Student: What chemical problem does this site pose for a binder?

Tutor: The target, the exodeoxyribonuclease 7 small subunit from a Gemmatimonadota bacterium, offers a long, greasy helical surface bordered by acidic side chains. A binder has to cover the hydrocarbon without stranding those charges away from water.

Student: The target sequence is: MSHEVPNFEDAFARLEEIIAEIDAGELGLDQALELFEEGVGLLRFAGQKLDDAELRVQQLLADGDGWVLQPHRSEA

And the starting design, a 94-residue minibinder, is: MSKKEKFLKKFEKLEKLYDSQVKNIIKKINKNGDNPIDILFSYERLKILNSAYKMASLLFKKIIEDDDDDDLIEILIDILISFFKDLVKFRSRR

What is the evidence for each mutation's effect?

Tutor: All structures and outcomes here are computed predictions about the interface, not measurements. Each trial mutates the current lead, the best binder so far, and is compared with it.

Student: What is the expected outcome of methionine in place of Phe41 and leucine in place of Glu44?

Tutor: Probably diminished binding. Both sit on the binder's second helix. Phe41 lies against target Leu50, Ala53, Glu54 and Val57, whereas methionine reaches only Leu50 and Ala53. Leucine keeps the glutamate's contacts with target Phe8 and Leu50, so losing the broad ring seems the likelier cause.

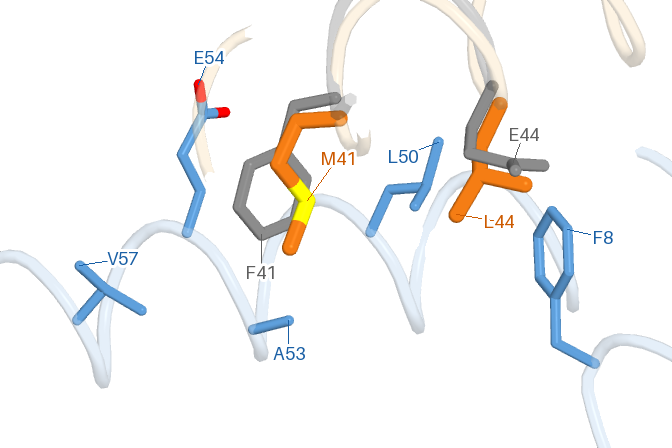
Methionine in place of Phe41 and leucine in place of Glu44, with old side chains gray, new ones orange, and target Phe8, Leu50, Ala53, Glu54 and Val57 blue. Dashes in these pictures mark polar contacts in a single prediction; the text goes by what most predictions agree on, which may be fewer bonds.

Student: Are asparagine in place of Lys47 and isoleucine in place of Phe90 likely to make the binder stickier?

Tutor: No, likely unchanged. Asparagine touches target Phe12 as lysine does, and position 90, on the third helix, has no lasting contact either way. Binder Met55 loses target Leu43 at no evident cost. Neither mutation is kept.

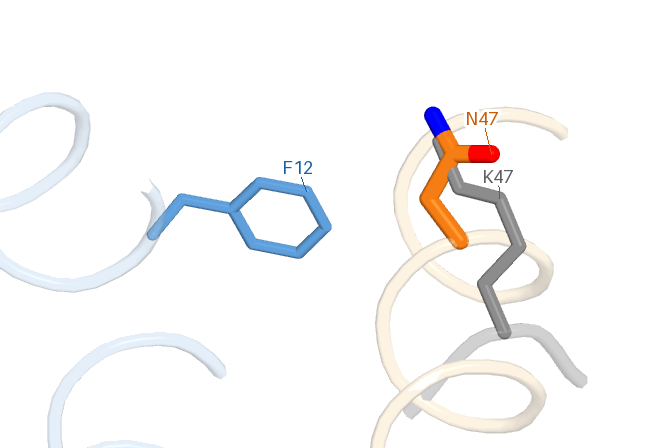
Asparagine in place of Lys47, beside target Phe12.

Student: Is the variant with tyrosine in place of both Leu58 and Arg94 going to bind worse?

Tutor: Yes, it is predicted to. Leu58 fits against target Ile19, Ile22 and Asp23; tyrosine loses Ile22, perhaps because its flat ring fits less snugly. At the binder's tail, a faint touch on target Leu55 disappears, and binder Met55 again loses target Leu43. Either mutation could be responsible.

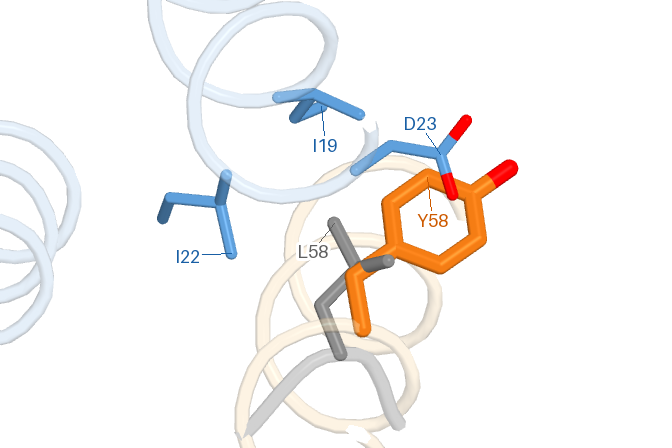
Tyrosine in place of Leu58 near target Ile19, Ile22 and Asp23, with the old binder laid onto the new pose.

Student: What should I expect from lysine in place of Arg45 and valine in place of Lys47?

Tutor: Probably weaker binding. Arg45 rests on target Leu50 and forms salt bridges with target Asp51 and Glu54. Lysine keeps the charge but loses Asp51, plausibly because its compact tip cannot span the acids as arginine's forked end does. Valine still meets target Phe12.

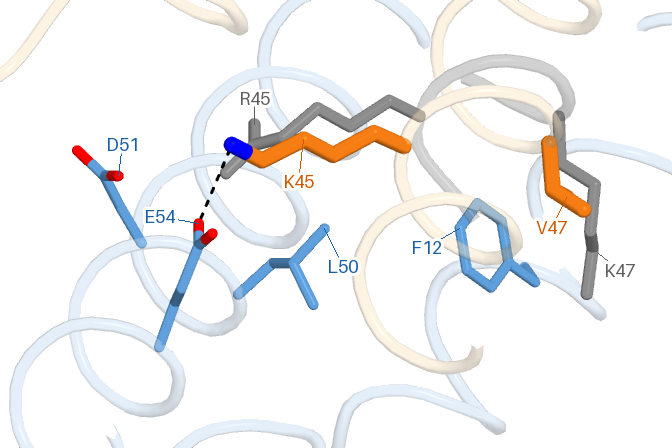
Lysine in place of Arg45 and valine in place of Lys47, with target Phe12, Leu50, Asp51 and Glu54.

Student: Would phenylalanine in place of Leu59 and asparagine in place of Phe90 make it stickier?

Tutor: Yes, likely stickier, and this becomes the current lead. Phe59 keeps leucine's contacts with target Leu33 and Phe36 and adds Ala32, suggesting fuller coverage of that greasy patch. Position 90 stays off the target. Elsewhere, binder Ser51 gains target Phe12, while binder Met55 and Ile73 lose some packing.

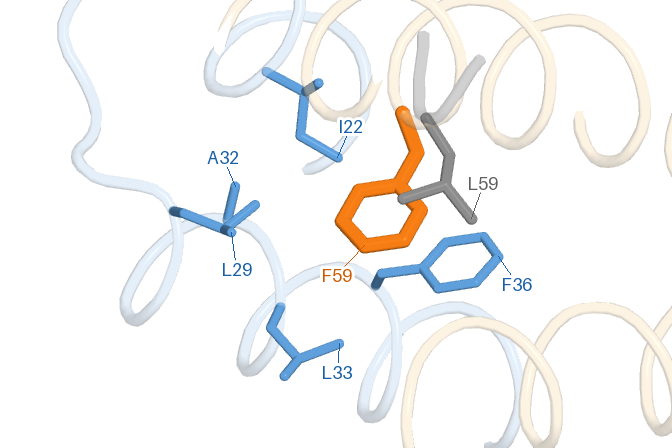
Phenylalanine in place of Leu59, among target Ile22, Leu29, Ala32, Leu33 and Phe36.

Student: With lysine in place of both Glu74 and Arg93, is binding going to be worse?

Tutor: Yes, far worse in the prediction. Neither position holds the target steadily, before or after. Binder Ser51 slips off target Phe12, but the contacts do not explain so large a drop.

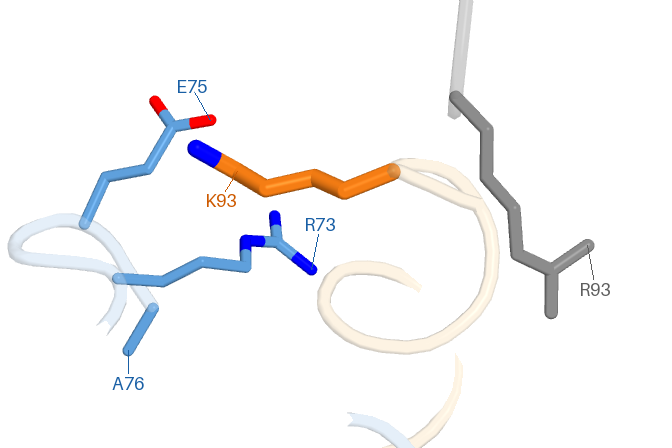
Lysine in place of Arg93, with target Arg73, Glu75 and Ala76 and the old binder laid onto the new pose.

Student: What is the expected outcome of alanine in place of Arg45 and leucine in place of Ile73?

Tutor: Probably greatly diminished binding. Alanine cannot pair with target Asp51 or Glu54 and only grazes Leu50. Position 73 gives up just a marginal contact with target Leu33, so the missing arginine is the more plausible cause.

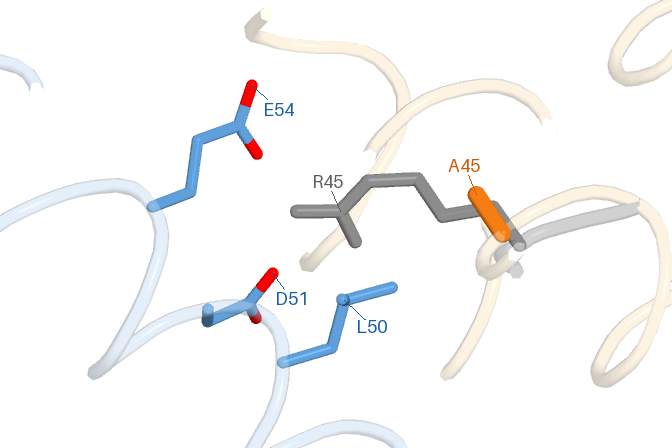
Alanine in place of Arg45, opposite target Leu50, Asp51 and Glu54.

Student: Are glutamine in place of Arg45 and glutamate in place of Lys47 likely to make it stickier?

Tutor: No, likely far less sticky. The complex is too uncertain for new contacts to be described. The old side chains meet target Phe12, Leu50, Asp51 and Glu54, and both mutations make the binder more negative, which may suit an acidic target poorly.

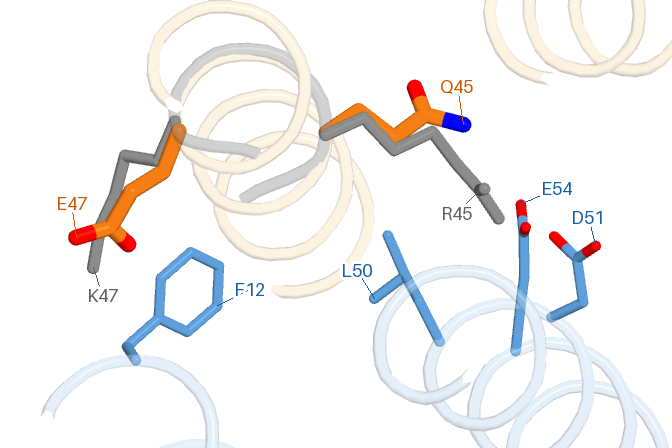
Glutamine in place of Arg45 and glutamate in place of Lys47, with target Phe12, Leu50, Asp51 and Glu54.

Student: Will leucine in place of both Phe41 and Met55 make binding worse?

Tutor: Yes, modelled binding is worse. Leu41 retains target Ala53 and Glu54 but loses Leu50 and Val57. Binder Leu55 retains target Ile19, Phe36 and Gly39 but loses Val40. Both side chains remain hydrophobic, so shorter reach may be the trouble, though their effects cannot be separated.

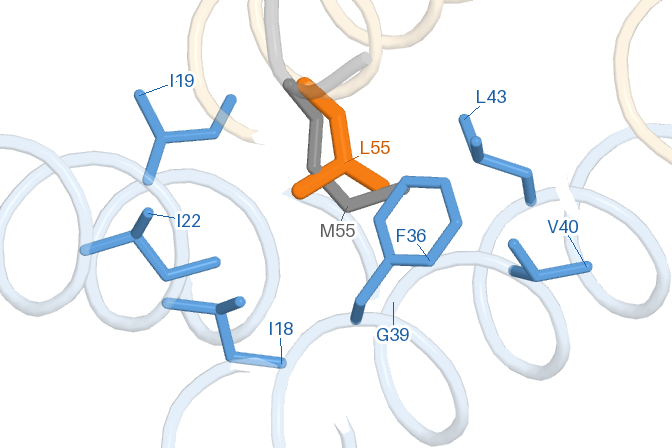
Leucine in place of Met55, near target Ile19, Phe36, Gly39, Val40 and Leu43.

Student: What is predicted for glutamate in place of Arg45 and isoleucine in place of Phe59?

Tutor: Probably diminished binding. Glutamate forfeits the salt bridges to target Asp51 and Glu54, whose charge it shares, and scarcely reaches Leu50. Isoleucine trades target Leu33 for Ile22. The charge reversal is a reasonable suspect, but it is not tested alone.

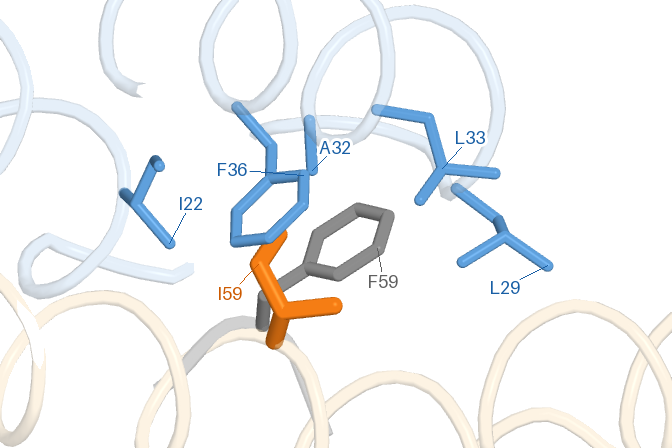
Isoleucine in place of Phe59, among target Ile22, Leu29, Ala32, Leu33 and Phe36.

Student: Should phenylalanine in place of Leu87 and methionine in place of Arg91 make it stickier?

Tutor: Yes, likely stickier, and both join the current lead. On the third helix, Leu87 only brushes target Gly47, whereas phenylalanine settles against target Leu43, plausibly burying more hydrocarbon. Position 91 loses a faint touch on target Leu55. Neighbouring contacts shift too: binder Phe83 gains target Phe36 and Val40, and binder Leu76 moves from target Phe36 to Leu29.

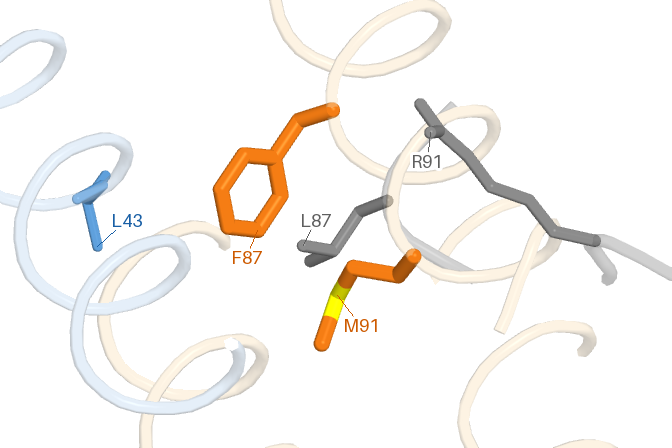
Phenylalanine in place of Leu87 and methionine in place of Arg91, with target Leu43 and the old binder laid onto the new pose.

Student: Is the variant with phenylalanine in place of Ser51 and leucine in place of Met55 going to bind worse?

Tutor: No, it is predicted to bind better, and both mutations are carried forward. Small, polar serine hardly reaches the target, while the ring lies across target Phe12, Leu15, Glu16 and Ile19. Leucine keeps target Phe36 and Gly39 but gives up Ile19 and Val40, and binder Arg94 loses a salt bridge to target Asp51. The ring's new coverage may outweigh those losses.

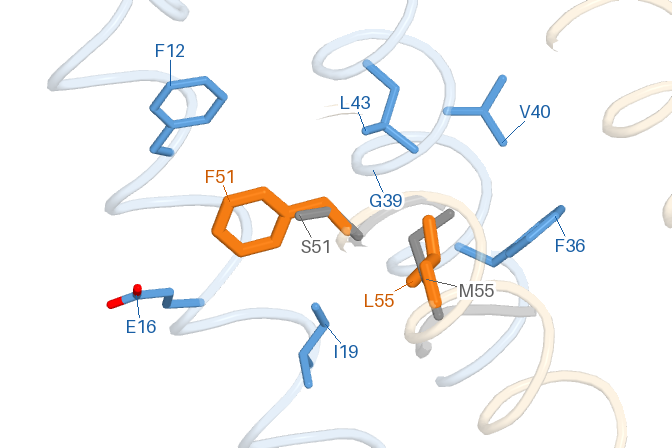
Phenylalanine in place of Ser51 and leucine in place of Met55, with target Phe12, Glu16, Ile19, Phe36 and Gly39.

Student: What is the expected outcome of leucine in place of Phe41 and alanine in place of Leu58?

Tutor: Probably unchanged binding, so the current lead stays. Leu41 loses target Ala53 and Val57, and position 58 exchanges target Ile19 and Asp23 for Ile22. Target Ile19 also passes from binder Phe51 to binder Leu55. The contacts do not show why this trimming is tolerated.

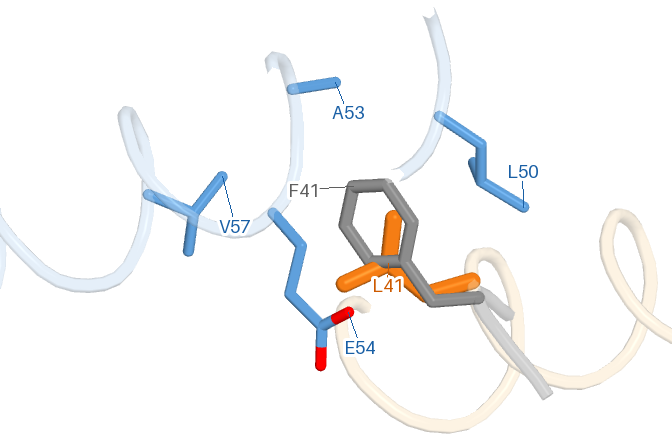
Leucine in place of Phe41, beside target Leu50, Ala53, Glu54 and Val57.

Student: Are arginine in place of Lys54 and tryptophan in place of Phe59 likely to make it stickier?

Tutor: No, likely unchanged, and neither is kept. Arginine stays on target Ile19 and adds a salt bridge to Glu16, while tryptophan extends the old ring's coverage to target Leu29. Extra contacts need not pay, perhaps because polar groups must shed water to make them.

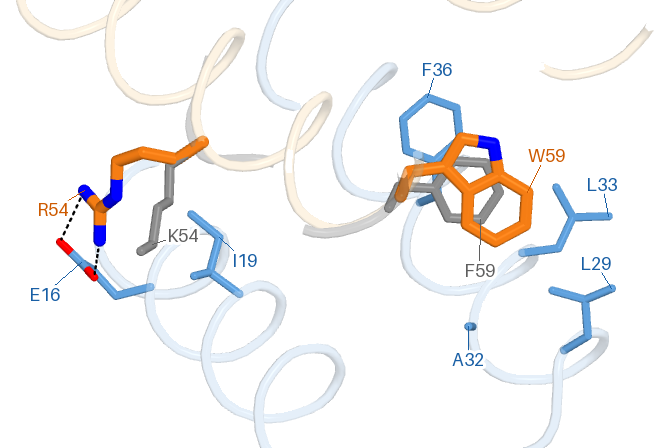
Arginine in place of Lys54 and tryptophan in place of Phe59, with target Glu16, Ile19, Leu29, Ala32, Leu33 and Phe36.

Student: Will glutamine in place of Ile48 and tyrosine in place of Phe51 make binding worse?

Tutor: No, computed binding is about equal, and the current lead stands. Glutamine forms a hydrogen bond to the backbone of target Ala46 but loses Leu50. Tyrosine hydrogen-bonds to target Glu16 but loses Leu15. The polar gains may simply offset the lost packing.

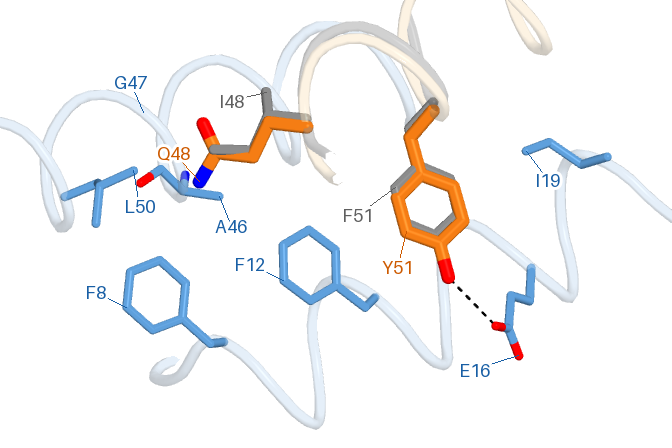
Glutamine in place of Ile48 and tyrosine in place of Phe51, near target Phe12, Glu16, Ile19, Ala46 and Leu50.

Student: What should I expect from histidine in place of Ile63 and leucine in place of Phe87?

Tutor: Probably much weaker binding. Leucine lets go of target Leu43. Histidine sits more firmly on target Leu29 than isoleucine does, but binder Lys62 loses its hydrogen bond to the backbone of target Leu27. Either loss could matter.

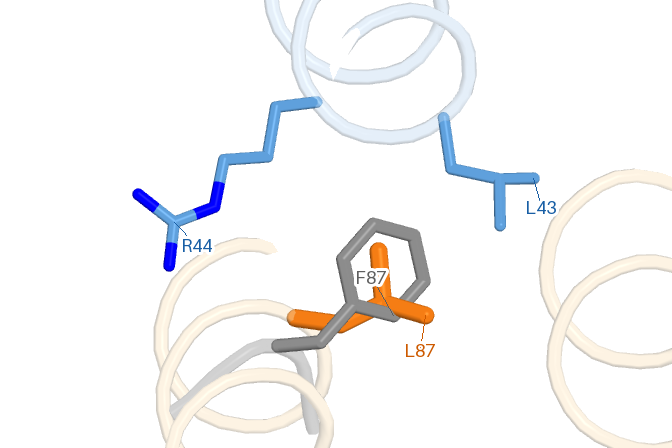
Leucine in place of Phe87, with target Leu43 and Arg44.

Student: Would leucine in place of Ile37 and isoleucine in place of Ala52 make it stickier?

Tutor: No, likely far less sticky. They still touch target Val57 and Leu43, respectively. Farther along the helix, however, binder Leu55 loses target Gly39, binder Phe59 loses target Leu33, and binder Lys62 loses its hydrogen bond. Some contacts form elsewhere, but the bulkier residue at 52 may be wedging the helices out of position.

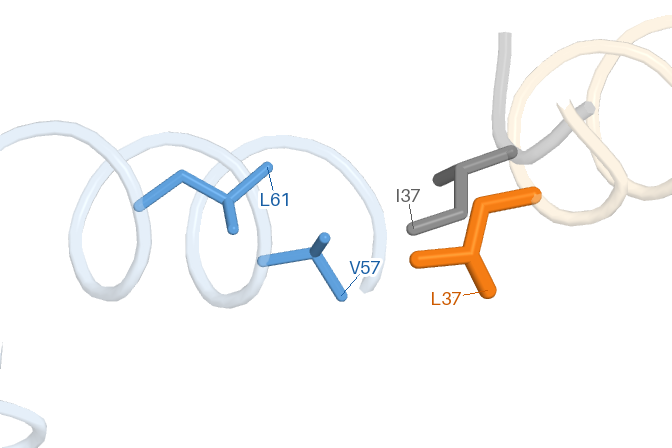
Leucine in place of Ile37, with target Val57 and Leu61.

Student: With methionine in place of Leu55 and leucine in place of Phe59, is binding going to be worse?

Tutor: No, it is predicted to be about equal, and neither is adopted. Methionine adds target Ile19 and Leu43, leucine covers target Ala32, Leu33 and Phe36 as the ring does, and binder Arg94 regains its bridge to target Asp51. Since this variant retains Phe51, it hints that the earlier gain owes more to that ring than to binder Leu55.

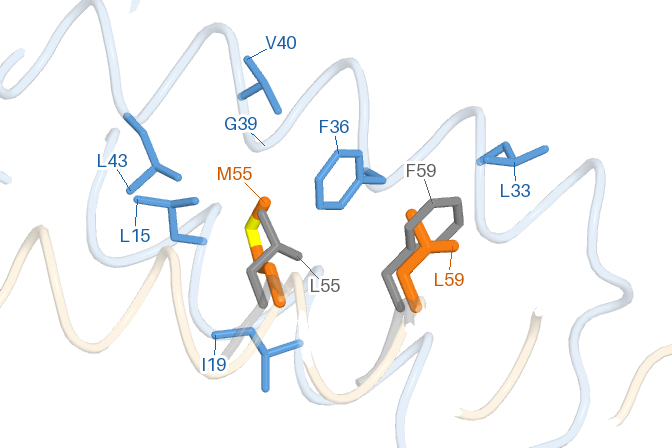
Methionine in place of Leu55 and leucine in place of Phe59, near target Ile19, Leu33, Phe36, Gly39 and Leu43.

Student: What is the expected outcome of valine in place of Phe83 and asparagine in place of Arg94?

Tutor: Probably unchanged binding, leaving the current lead as it is. Valine holds target Val40 but loses Phe36. Asparagine hydrogen-bonds to target Asp51, where arginine has no lasting contact, and binder Asp86 pairs with target Arg44. These changes may cancel out.

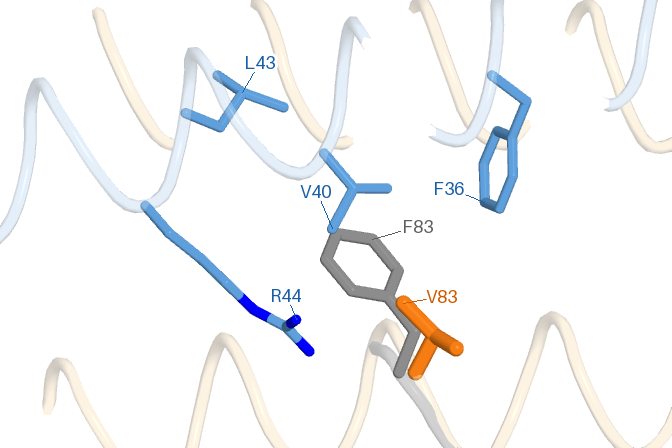
Valine in place of Phe83, with target Phe36, Val40, Leu43 and Arg44.

Student: Which design comes out best overall?

Tutor: The one with phenylalanine in place of Ser51, Leu59 and Leu87, leucine in place of Met55, asparagine in place of Phe90 and methionine in place of Arg91. It is predicted to bind far better than the start, with a confidently modelled interface. Its sequence is: MSKKEKFLKKFEKLEKLYDSQVKNIIKKINKNGDNPIDILFSYERLKILNFAYKLASLFFKKIIEDDDDDDLIEILIDILISFFKDFVKNMSRR

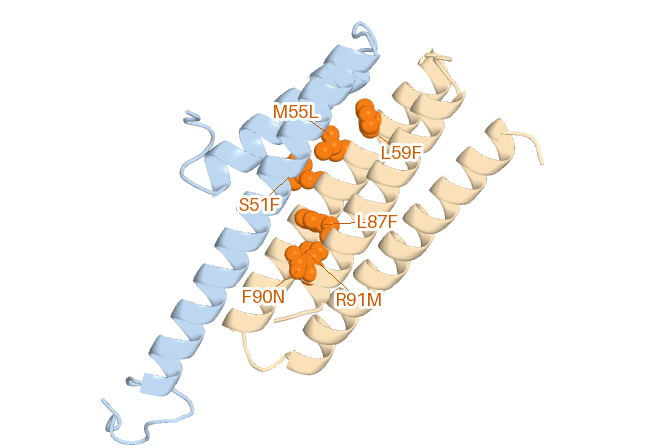
The whole final complex, with the target pale blue, the binder pale orange and side chains that differ from the start as orange spheres.

Student: So what does this target want from a binder?

Tutor: The mutations come in pairs, so individual roles are inferences. The predictions favor broad hydrophobic coverage from the binder's second and third helices: an aromatic ring at 51 over target Phe12 and Ile19, phenylalanine at 87 against target Leu43, and sizeable nonpolar side chains at 55 and 59 around target Phe36, where there is some freedom of choice. Phenylalanine looks safest at 41, although leucine is tolerated in one pairing.

At the polar edges, they favor binder Arg45 bridging target Asp51 and Glu54, since every variant replacing it fares worse, and binder Lys62 reaching the backbone of target Leu27. Additional polar contacts bring no clear gain. The predictions argue against removing or reversing the charge at 45, shrinking the ring at 87 and, more tentatively, adding bulk at 52.